The target is Protein MIX23 from Pterygota, with the sequence: MAALCLDFLGFQEALKKMRDVDDKIIYALNALPTESFKGQVNSESTCRDLYAKLQESHLARQESIRSCITISASNLKKLREKRETQPDDVDTDNQFRAEQRKLRVLQAELNVEDIIKDRSYKTFNERCRSYFHAGQ

The starting antibody Fv, numbered sequentially along each chain, is: VH: QITLKESGPTLVKPTQTLTLTCTFSGFSLSIDLYGVSWIRQPPGKALEWLALISLSGIQYNNPSLKSRLTVTKDTSKNQVVLTMTNMDPVDTATYYCARVGPLGQFDYWGQGTLVTVSS VL: DIQMTQSPSSLSTSVGDRVTITCRASQGIDKFLAWYQQKPGKAPKLLIYEASRLQSGVASRFSGSGSGTDFTFTISSLQPEDVATYFCQQSDDTPLTFGQGTKLEIK

Modelled complex:
Amino acid sequence: MAALCLDFLGFQEALKKMRDVDDKIIYALNALPTESFKGQVNSESTCRDLYAKLQESHLARQESIRSCITISASNLKKLREKRETQPDDVDTDNQFRAEQRKLRVLQAELNVEDIIKDRSYKTFNERCRSYFHAGQ
Amino acid sequence: QITLKESGPTLVKPTQTLTLTCTFSGFSLSIDLYGVSWIRQPPGKALEWLALISLSGIQYNNPSLKSRLTVTKDTSKNQVVLTMTNMDPVDTATYYCARVGPLGQFDYWGQGTLVTVSS
Amino acid sequence: DIQMTQSPSSLSTSVGDRVTITCRASQGIDKFLAWYQQKPGKAPKLLIYEASRLQSGVASRFSGSGSGTDFTFTISSLQPEDVATYFCQQSDDTPLTFGQGTKLEIK
């Protein structure tokens, strides 16, 4: 079982911090129109770099959440089997229910990633569509 | 670019305490979803996992070495420190630090440092 | 502790040949298995994780398969630069454990 997903509260805290990175990228995007009047082609390069960072950040968060879901599903399978051999064990039942709750939270976090992705890319397109076409 | 590098003494006398520092760049234990681990390899032998530290500072140590190992982190310096007490000649090995991903894979490794334990 | 047993311990084949290395876990580890390449005097390099997922930047001739206790690592067409020792590693439970290695040589 991977150690990072054992520290579930730490994982949730780190996920929140990583999502704040998107806010900083959005702030940088909002500064672009001011700098473009200085006759520099840096706006295309800046948009390209910010797009790459948004994509990289989202993919990293998504992959980590999906990995923890995989681990939690594996743990639930093991706990389900143990419940079959020890049906009166309160500790096993409590662990199973706790892991179910963890899995539900992880699935919700994955849905939140989709919402953040859509919002961030919409803002990106509004600021950068004249300099750089996303999807290249 | 992700890099890790081990530093510390290369020669240690029996019973002494070994302190190794892993300095890394290109990722952060405070905001990235990765940990850092210590692994060793005695000359000509298999790799042995020693310990890892999670992003919130939880340690996981190999039970075969349990009371001898301490792992700490300094997030502001991008450093992880391994302390191993009561060194013995059988502990002679190349010591690596590596980044550990969510599935327990070691995706980036330092170059390693050979630590020799002898009189 | 989960013991990882590799087979064969050494292997000598020709450039262009298909290479197969196996790894067996002493208990089920789902797909929590990685494969590494290690050249003399160098740190291991991750090739495959989650049994079959290719690490970024790794050549497509490398592949892995399996789940549970039996895992296979394949080089579809051996290249001269593939001379190395190969290790499996499980991450289902601590302590994380490695196979003893398979030394691969060119005939």

All structures and outcomes below are computed predictions, and none has been confirmed by experiment.

The first variant carries heavy-chain L33I in CDR-H1, where the leucine rests against target F11, A14, M18 and S64. As modeled, the substitution appears to leave binding unaffected, and the starting design remains the parent sequence. The isoleucine keeps these contacts except A14, while heavy-chain L55 loses target L4. The site seems to tolerate a change in side-chain branching.

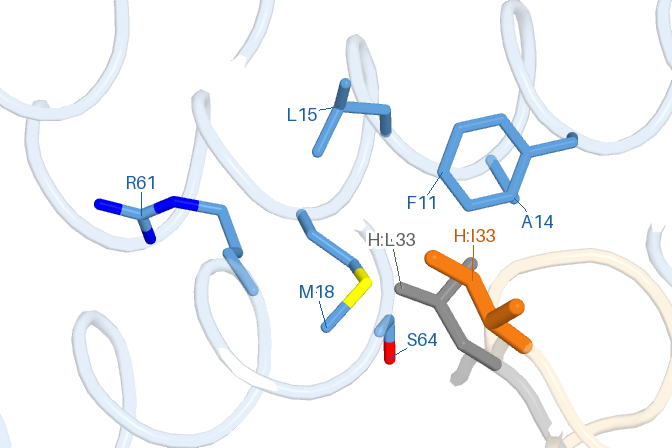
Heavy-chain L33I is shown with the old side chain in gray, the new one in orange, and target F11, A14, L15, M18, R61 and S64 in blue. In every panel, a dashed line is a polar contact in that particular model; a bond that most other predictions lack is treated as absent in the text.

The next variant combines heavy-chain S56D and I58L with light-chain F32Y. In CDR-H2, S56 hydrogen-bonds to target D7 and I58 lies against it, while F32 in CDR-L1 covers target T70, I71 and S74. With these substitutions, the predicted association deteriorates sharply, and the variant is discarded. No reliable pose emerges. An aspartate beside target D7 could be repelled, but this variant cannot separate the three effects.

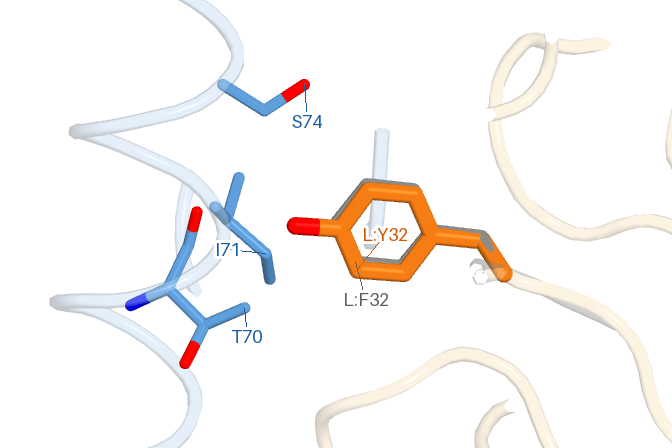
Light-chain F32Y is laid onto the parent's pose beside target T70, I71 and S74.

Heavy-chain I58R replaces the isoleucine lying against target D7 with a long, positively charged side chain. The complex is expected to be about as stable as before, so the parent sequence stands. The arginine only grazes target L6 and D7, and heavy-chain I31 loses its packing against target K17. No salt bridge to D7 appears, which may be why the opposite charge brings no benefit.

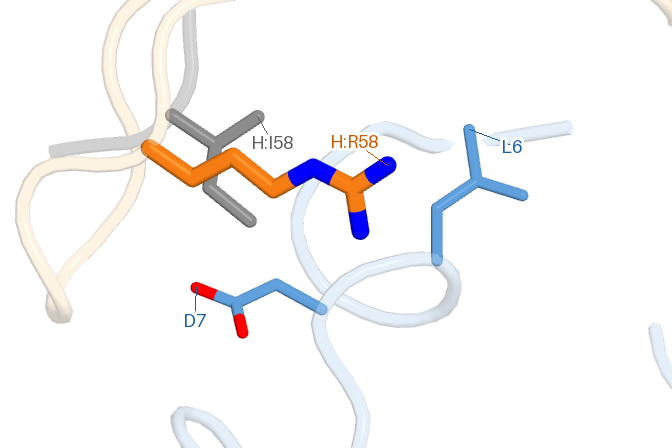
Heavy-chain I58R is shown with target L6 and D7.

Heavy-chain L33I returns alongside heavy-chain L103F and light-chain S91A. L33 contacts target F11, A14, M18 and S64, L103 in CDR-H3 contacts target S67 and I71, and S91 in CDR-L3 shares a backbone hydrogen bond with target M1. The resulting Fv is predicted to bind far more loosely than the parent sequence and is dropped. Its placement on the target is uncertain. Since L33I alone is tolerated, the loss more likely involves the bulkier phenylalanine, the alanine or the combination.

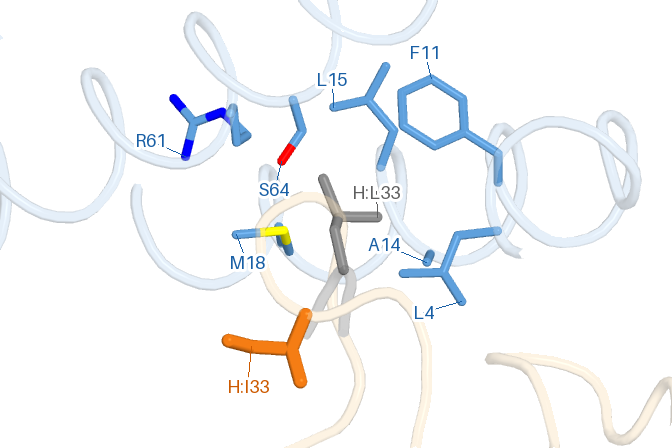
Heavy-chain L33I is laid onto the parent's pose among target L4, F11, A14, L15, M18, R61 and S64.

Another variant joins heavy-chain Y60M and L103D with light-chain D93L. Y60 in CDR-H2 rests on target L6, L103 meets target S67 and I71, and D93 in CDR-L3 brushes target M1. Carrying these substitutions, the Fv is computed to be a much weaker binder and is not kept. It has no dependable pose. Placing a carboxylate against the nonpolar target I71 is plausibly costly, although the other substitutions may contribute.

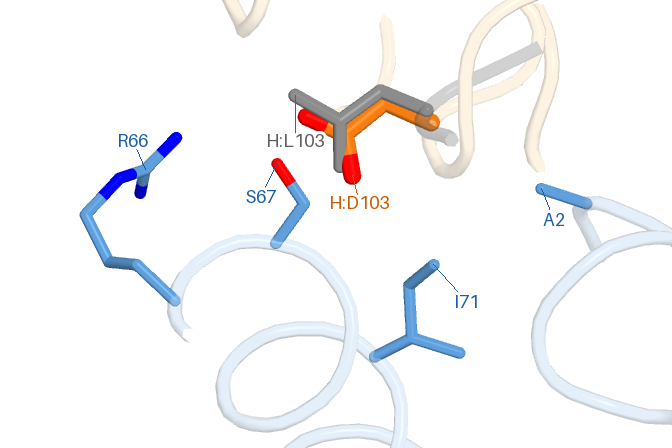
Heavy-chain L103D is shown with target A2, R66, S67 and I71.

Heavy-chain L33N puts a polar amide where leucine contacts target F11, A14, M18 and S64. This variant shows no clear gain or loss in predicted binding, and the parent sequence is unchanged. The asparagine retains packing only against F11, while heavy-chain L55 loses target L4 and heavy-chain P102 loses target S64. The thinner contacts do not explain the steady outcome, which suggests that leucine is not essential here.

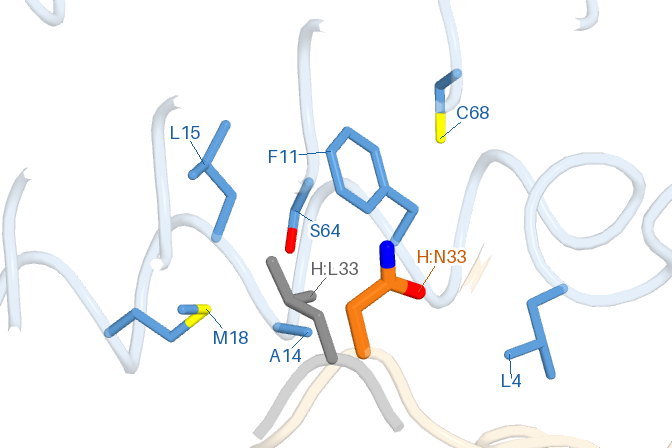
Heavy-chain L33N is shown with target L4, F11, A14, L15, M18, S64 and C68.

Heavy-chain G104Y adds an aromatic ring to a CDR-H3 position that has only marginal contact with target A2. In the model it appears to impair binding, so the glycine stays. The variant cannot be placed with confidence. There may be too little room for tyrosine beside the target's N-terminus, or the loop may need a backbone shape that favors glycine.

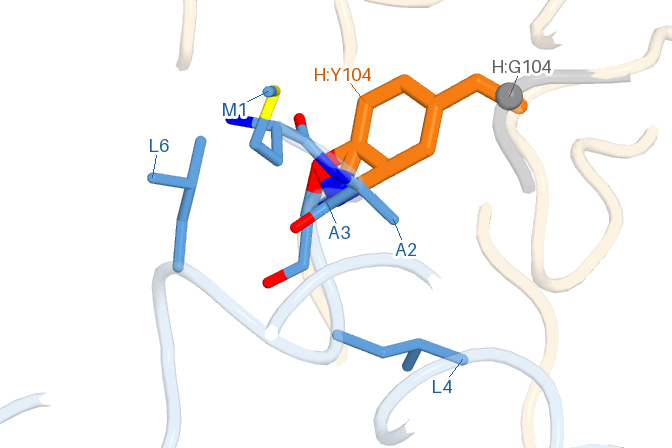
Heavy-chain G104Y is shown with target M1, A2, A3, L4 and L6.

Heavy-chain L52F and S56T are paired with light-chain E50Y. In CDR-H2, L52 contacts target A3 and S56 hydrogen-bonds to target D7, while E50 in CDR-L2 just reaches target T70. With these substitutions, the modeled association seems to hold, and the parent sequence is retained. The phenylalanine spans target A3 and L6, the threonine keeps the hydrogen bond and also packs against D7, and the tyrosine settles on T70. Threonine's hydroxyl probably stands in for serine's, but the added packing brings no net advantage.

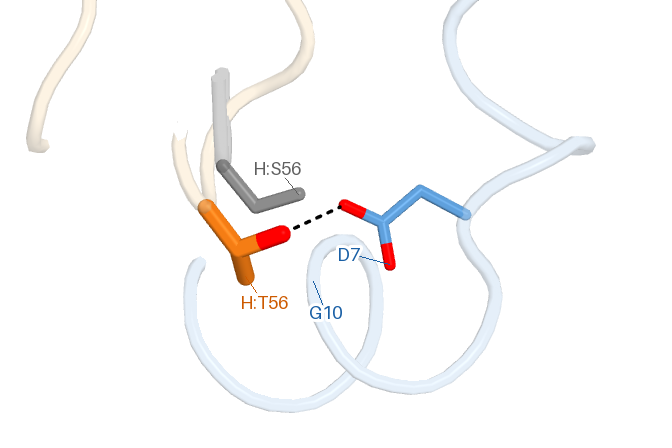
Heavy-chain S56T is shown with target D7 and G10.

Heavy-chain S56Y comes next, together with light-chain E50R and D92L. S56 hydrogen-bonds to target D7, E50 skims target T70, and D92 in CDR-L3 makes a backbone hydrogen bond with target M1 and a salt bridge with target K78. If the Fv acquires all three, the complex is expected to be far less stable, so none is adopted. No trustworthy pose is available. Removing the serine hydroxyl and the charge that pairs with K78 could both matter, though neither effect is isolated.

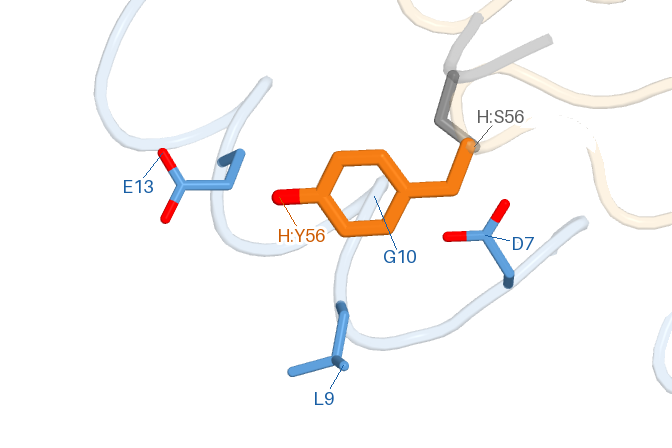
Heavy-chain S56Y is shown with target D7, L9, G10 and E13.

Heavy-chain G101L changes a CDR-H3 glycine that has no consistent contact with the target. The resulting Fv is predicted to bind far more tightly and becomes the parent sequence. The leucine itself only brushes target L4, but heavy-chain L33 gains packing against target R61, and heavy-chain L55 against target F11. So light a direct contact hardly accounts for the gain. Leucine may instead stiffen CDR-H3 or help seat the neighboring loops.

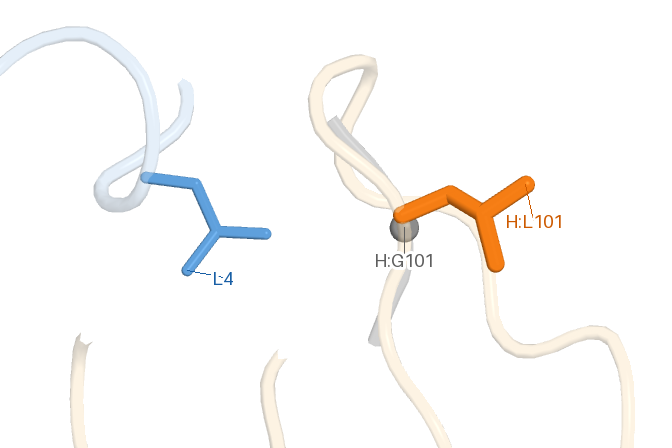
Heavy-chain G101L is shown with target L4.

On this background, heavy-chain I31Q replaces a CDR-H1 isoleucine that lies against target K17. Carrying glutamine, the Fv is predicted to bind about as well as the parent sequence, which is kept. The K17 packing disappears, leaving a faint contact with target M18. Nonpolar packing at this position therefore seems to contribute little.

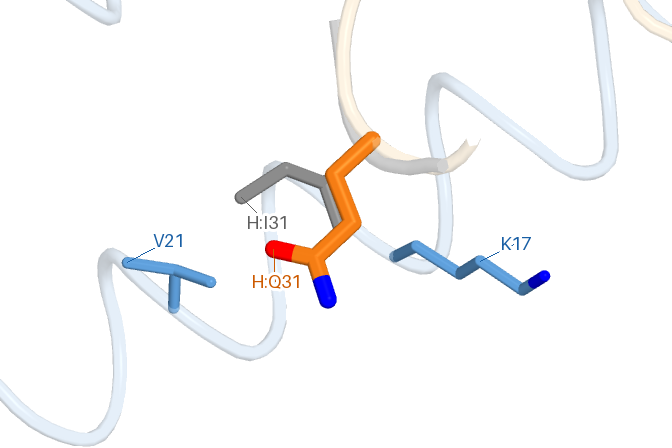
Heavy-chain I31Q is shown with target K17 and V21.

Light-chain F32Y is now made alone, adding a hydroxyl to the ring that covers target T70, I71 and S74. This variant is computed to bind far worse and is dropped. Its pose is unresolved, but the hydroxyl may crowd the target helix or be buried without a hydrogen-bond partner. F32Y could thus also account for the earlier loss seen when it accompanies heavy-chain S56D and I58L.

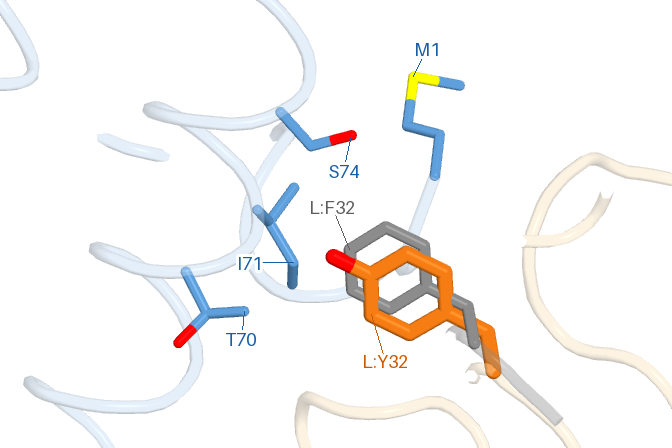
Light-chain F32Y is shown with target M1, T70, I71 and S74.

Heavy-chain D32S removes a negative charge from a CDR-H1 position in slight contact with target A14 and M18. As modeled, it appears to enhance binding, and it joins G101L in the parent sequence. The serine merely grazes A14, so no new contact explains the gain. A small neutral residue may be easier to accommodate than a carboxylate beside this nonpolar patch.

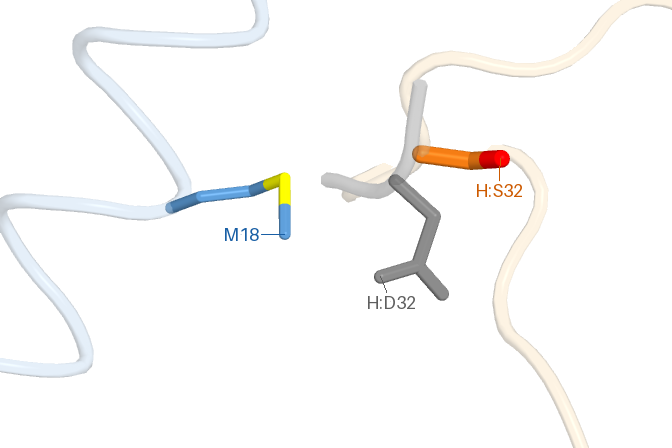
Heavy-chain D32S is shown with target M18.

Heavy-chain S56Y is then made alone, at a serine that now forms both backbone and side-chain hydrogen bonds with target D7. With tyrosine, the predicted association deteriorates, and the serine is retained. The ring lies against target G10 and A14, and the hydrogen bonds to D7 vanish, including that from heavy-chain S54. Heavy-chain L33 and L52 also lose target R61 and A3, respectively, while heavy-chain P102 and L103 gain target S67 and T70. The new packing apparently cannot replace the polar network around D7.

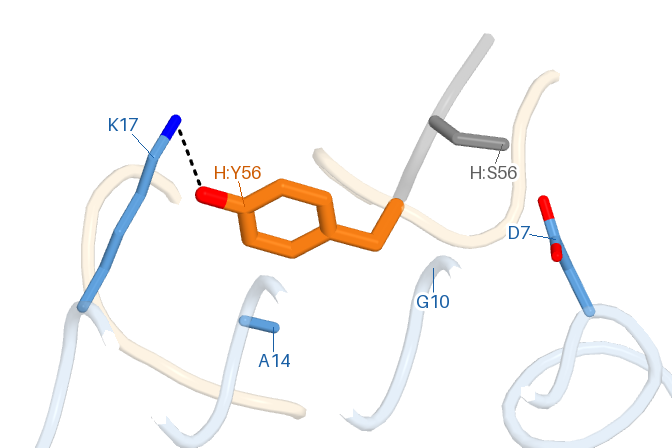
Heavy-chain S56Y is shown with target D7, G10, A14 and K17.

Heavy-chain Y34I and S54T are combined with light-chain D92G. Y34 in CDR-H1 lightly contacts target L4, A60 and S64, while S54 in CDR-H2 hydrogen-bonds to and lies against target D7. D92 holds the backbone of target M1 and pairs with target K78. With all three in place, the complex is expected to be much less stable, and the variant is rejected. The isoleucine only grazes L4, the threonine trades D7 for L4, and the glycine keeps only a trace of contact with M1 and K78. Heavy-chain L33, L52 and L55 lose target R61, A3 and F11, respectively, although heavy-chain P102 gains target S67. Losing polar anchors on both chains is a likely cause, but no single substitution can be blamed.

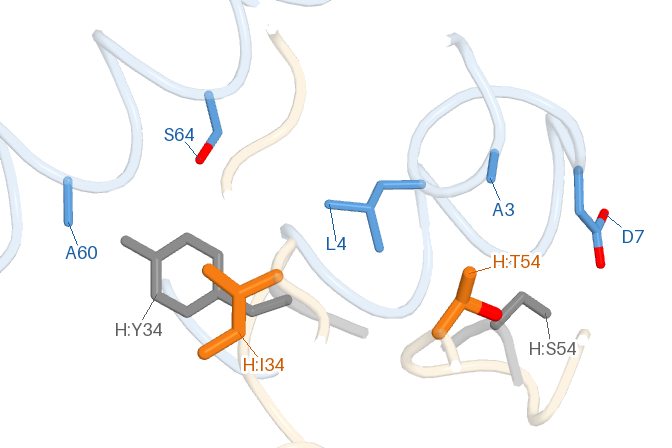
Heavy-chain S54T and Y34I are shown with target A3, L4, D7, A60 and S64.

Heavy-chain V36P and Q105N and light-chain P95A alter CDR-H1, CDR-H3 and CDR-L3 at positions with no persistent target contact. The resulting Fv is predicted to bind more tightly than the parent sequence, and all three are carried forward. None of the new residues engages the target steadily. Heavy-chain V100 takes over packing against target L4 from heavy-chain P102, and light-chain R53 comes near the like-charged target R66. These contacts do not clearly explain the gain, which may reflect a change in loop shape and belongs to the set as a whole.

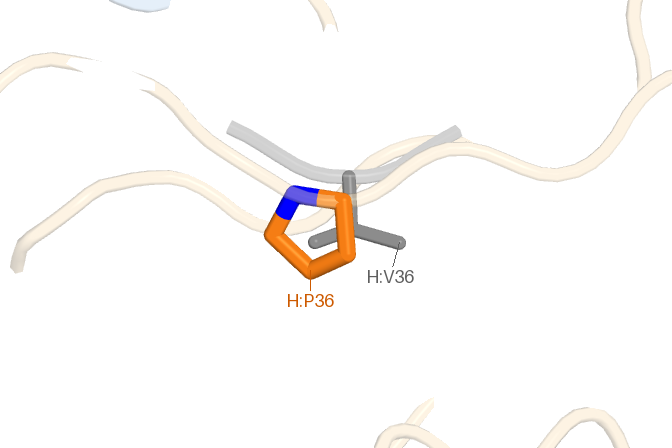
Heavy-chain V36P is shown with no target residue close enough to be drawn.

The best design overall carries heavy-chain D32S, V36P, G101L and Q105N and light-chain P95A. It is predicted to bind far better than the starting design, with a confidently modeled interface. Its sequence is: VH: QITLKESGPTLVKPTQTLTLTCTFSGFSLSISLYGPSWIRQPPGKALEWLALISLSGIQYNNPSLKSRLTVTKDTSKNQVVLTMTNMDPVDTATYYCARVLPLGNFDYWGQGTLVTVSS VL: DIQMTQSPSSLSTSVGDRVTITCRASQGIDKFLAWYQQKPGKAPKLLIYEASRLQSGVASRFSGSGSGTDFTFTISSLQPEDVATYFCQQSDDTALTFGQGTKLEIK

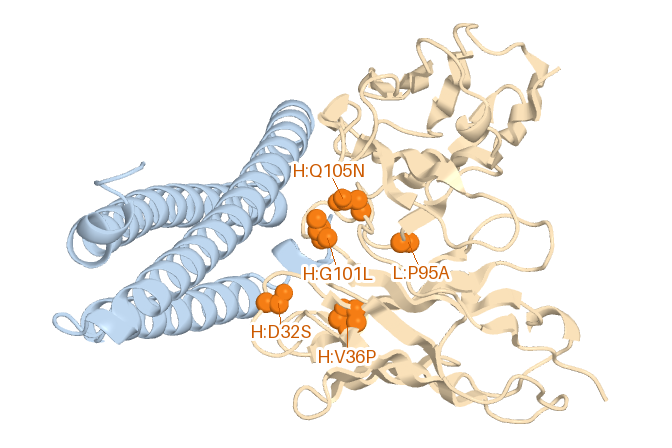
The final complex is shown with the target in pale blue, the binder in pale orange and the side chains that differ from the start as orange spheres.

The predictions favor a binder that combines polar anchors with closely fitted nonpolar packing. Target D7 is best served by small hydroxyl side chains at heavy-chain positions 54 and 56, with serine at both and threonine tolerated at 56. Light-chain D92 supplies an acid for target K78 and, with light-chain T94, holds the backbone of target M1. Around target I71, the predictions favor light-chain F32 and heavy-chain L103, although the evidence for heavy-chain S54 and L103 and light-chain D92 comes from contacts and combined substitutions. Heavy-chain I31, L33 and L55 cover the target helix around F11 and M18, where positions 31 and 33 each tolerate a polar amide.

Beside the main contacts, the predictions favor leucine over glycine at heavy-chain 101, serine over aspartate at heavy-chain 32, and heavy-chain P36 and N105 with light-chain A95 as a set. They disfavor tyrosine at light-chain 32 and at heavy-chain 56 and 104, as well as combinations that replace heavy-chain L103 or give up the polar links to target D7, M1 and K78.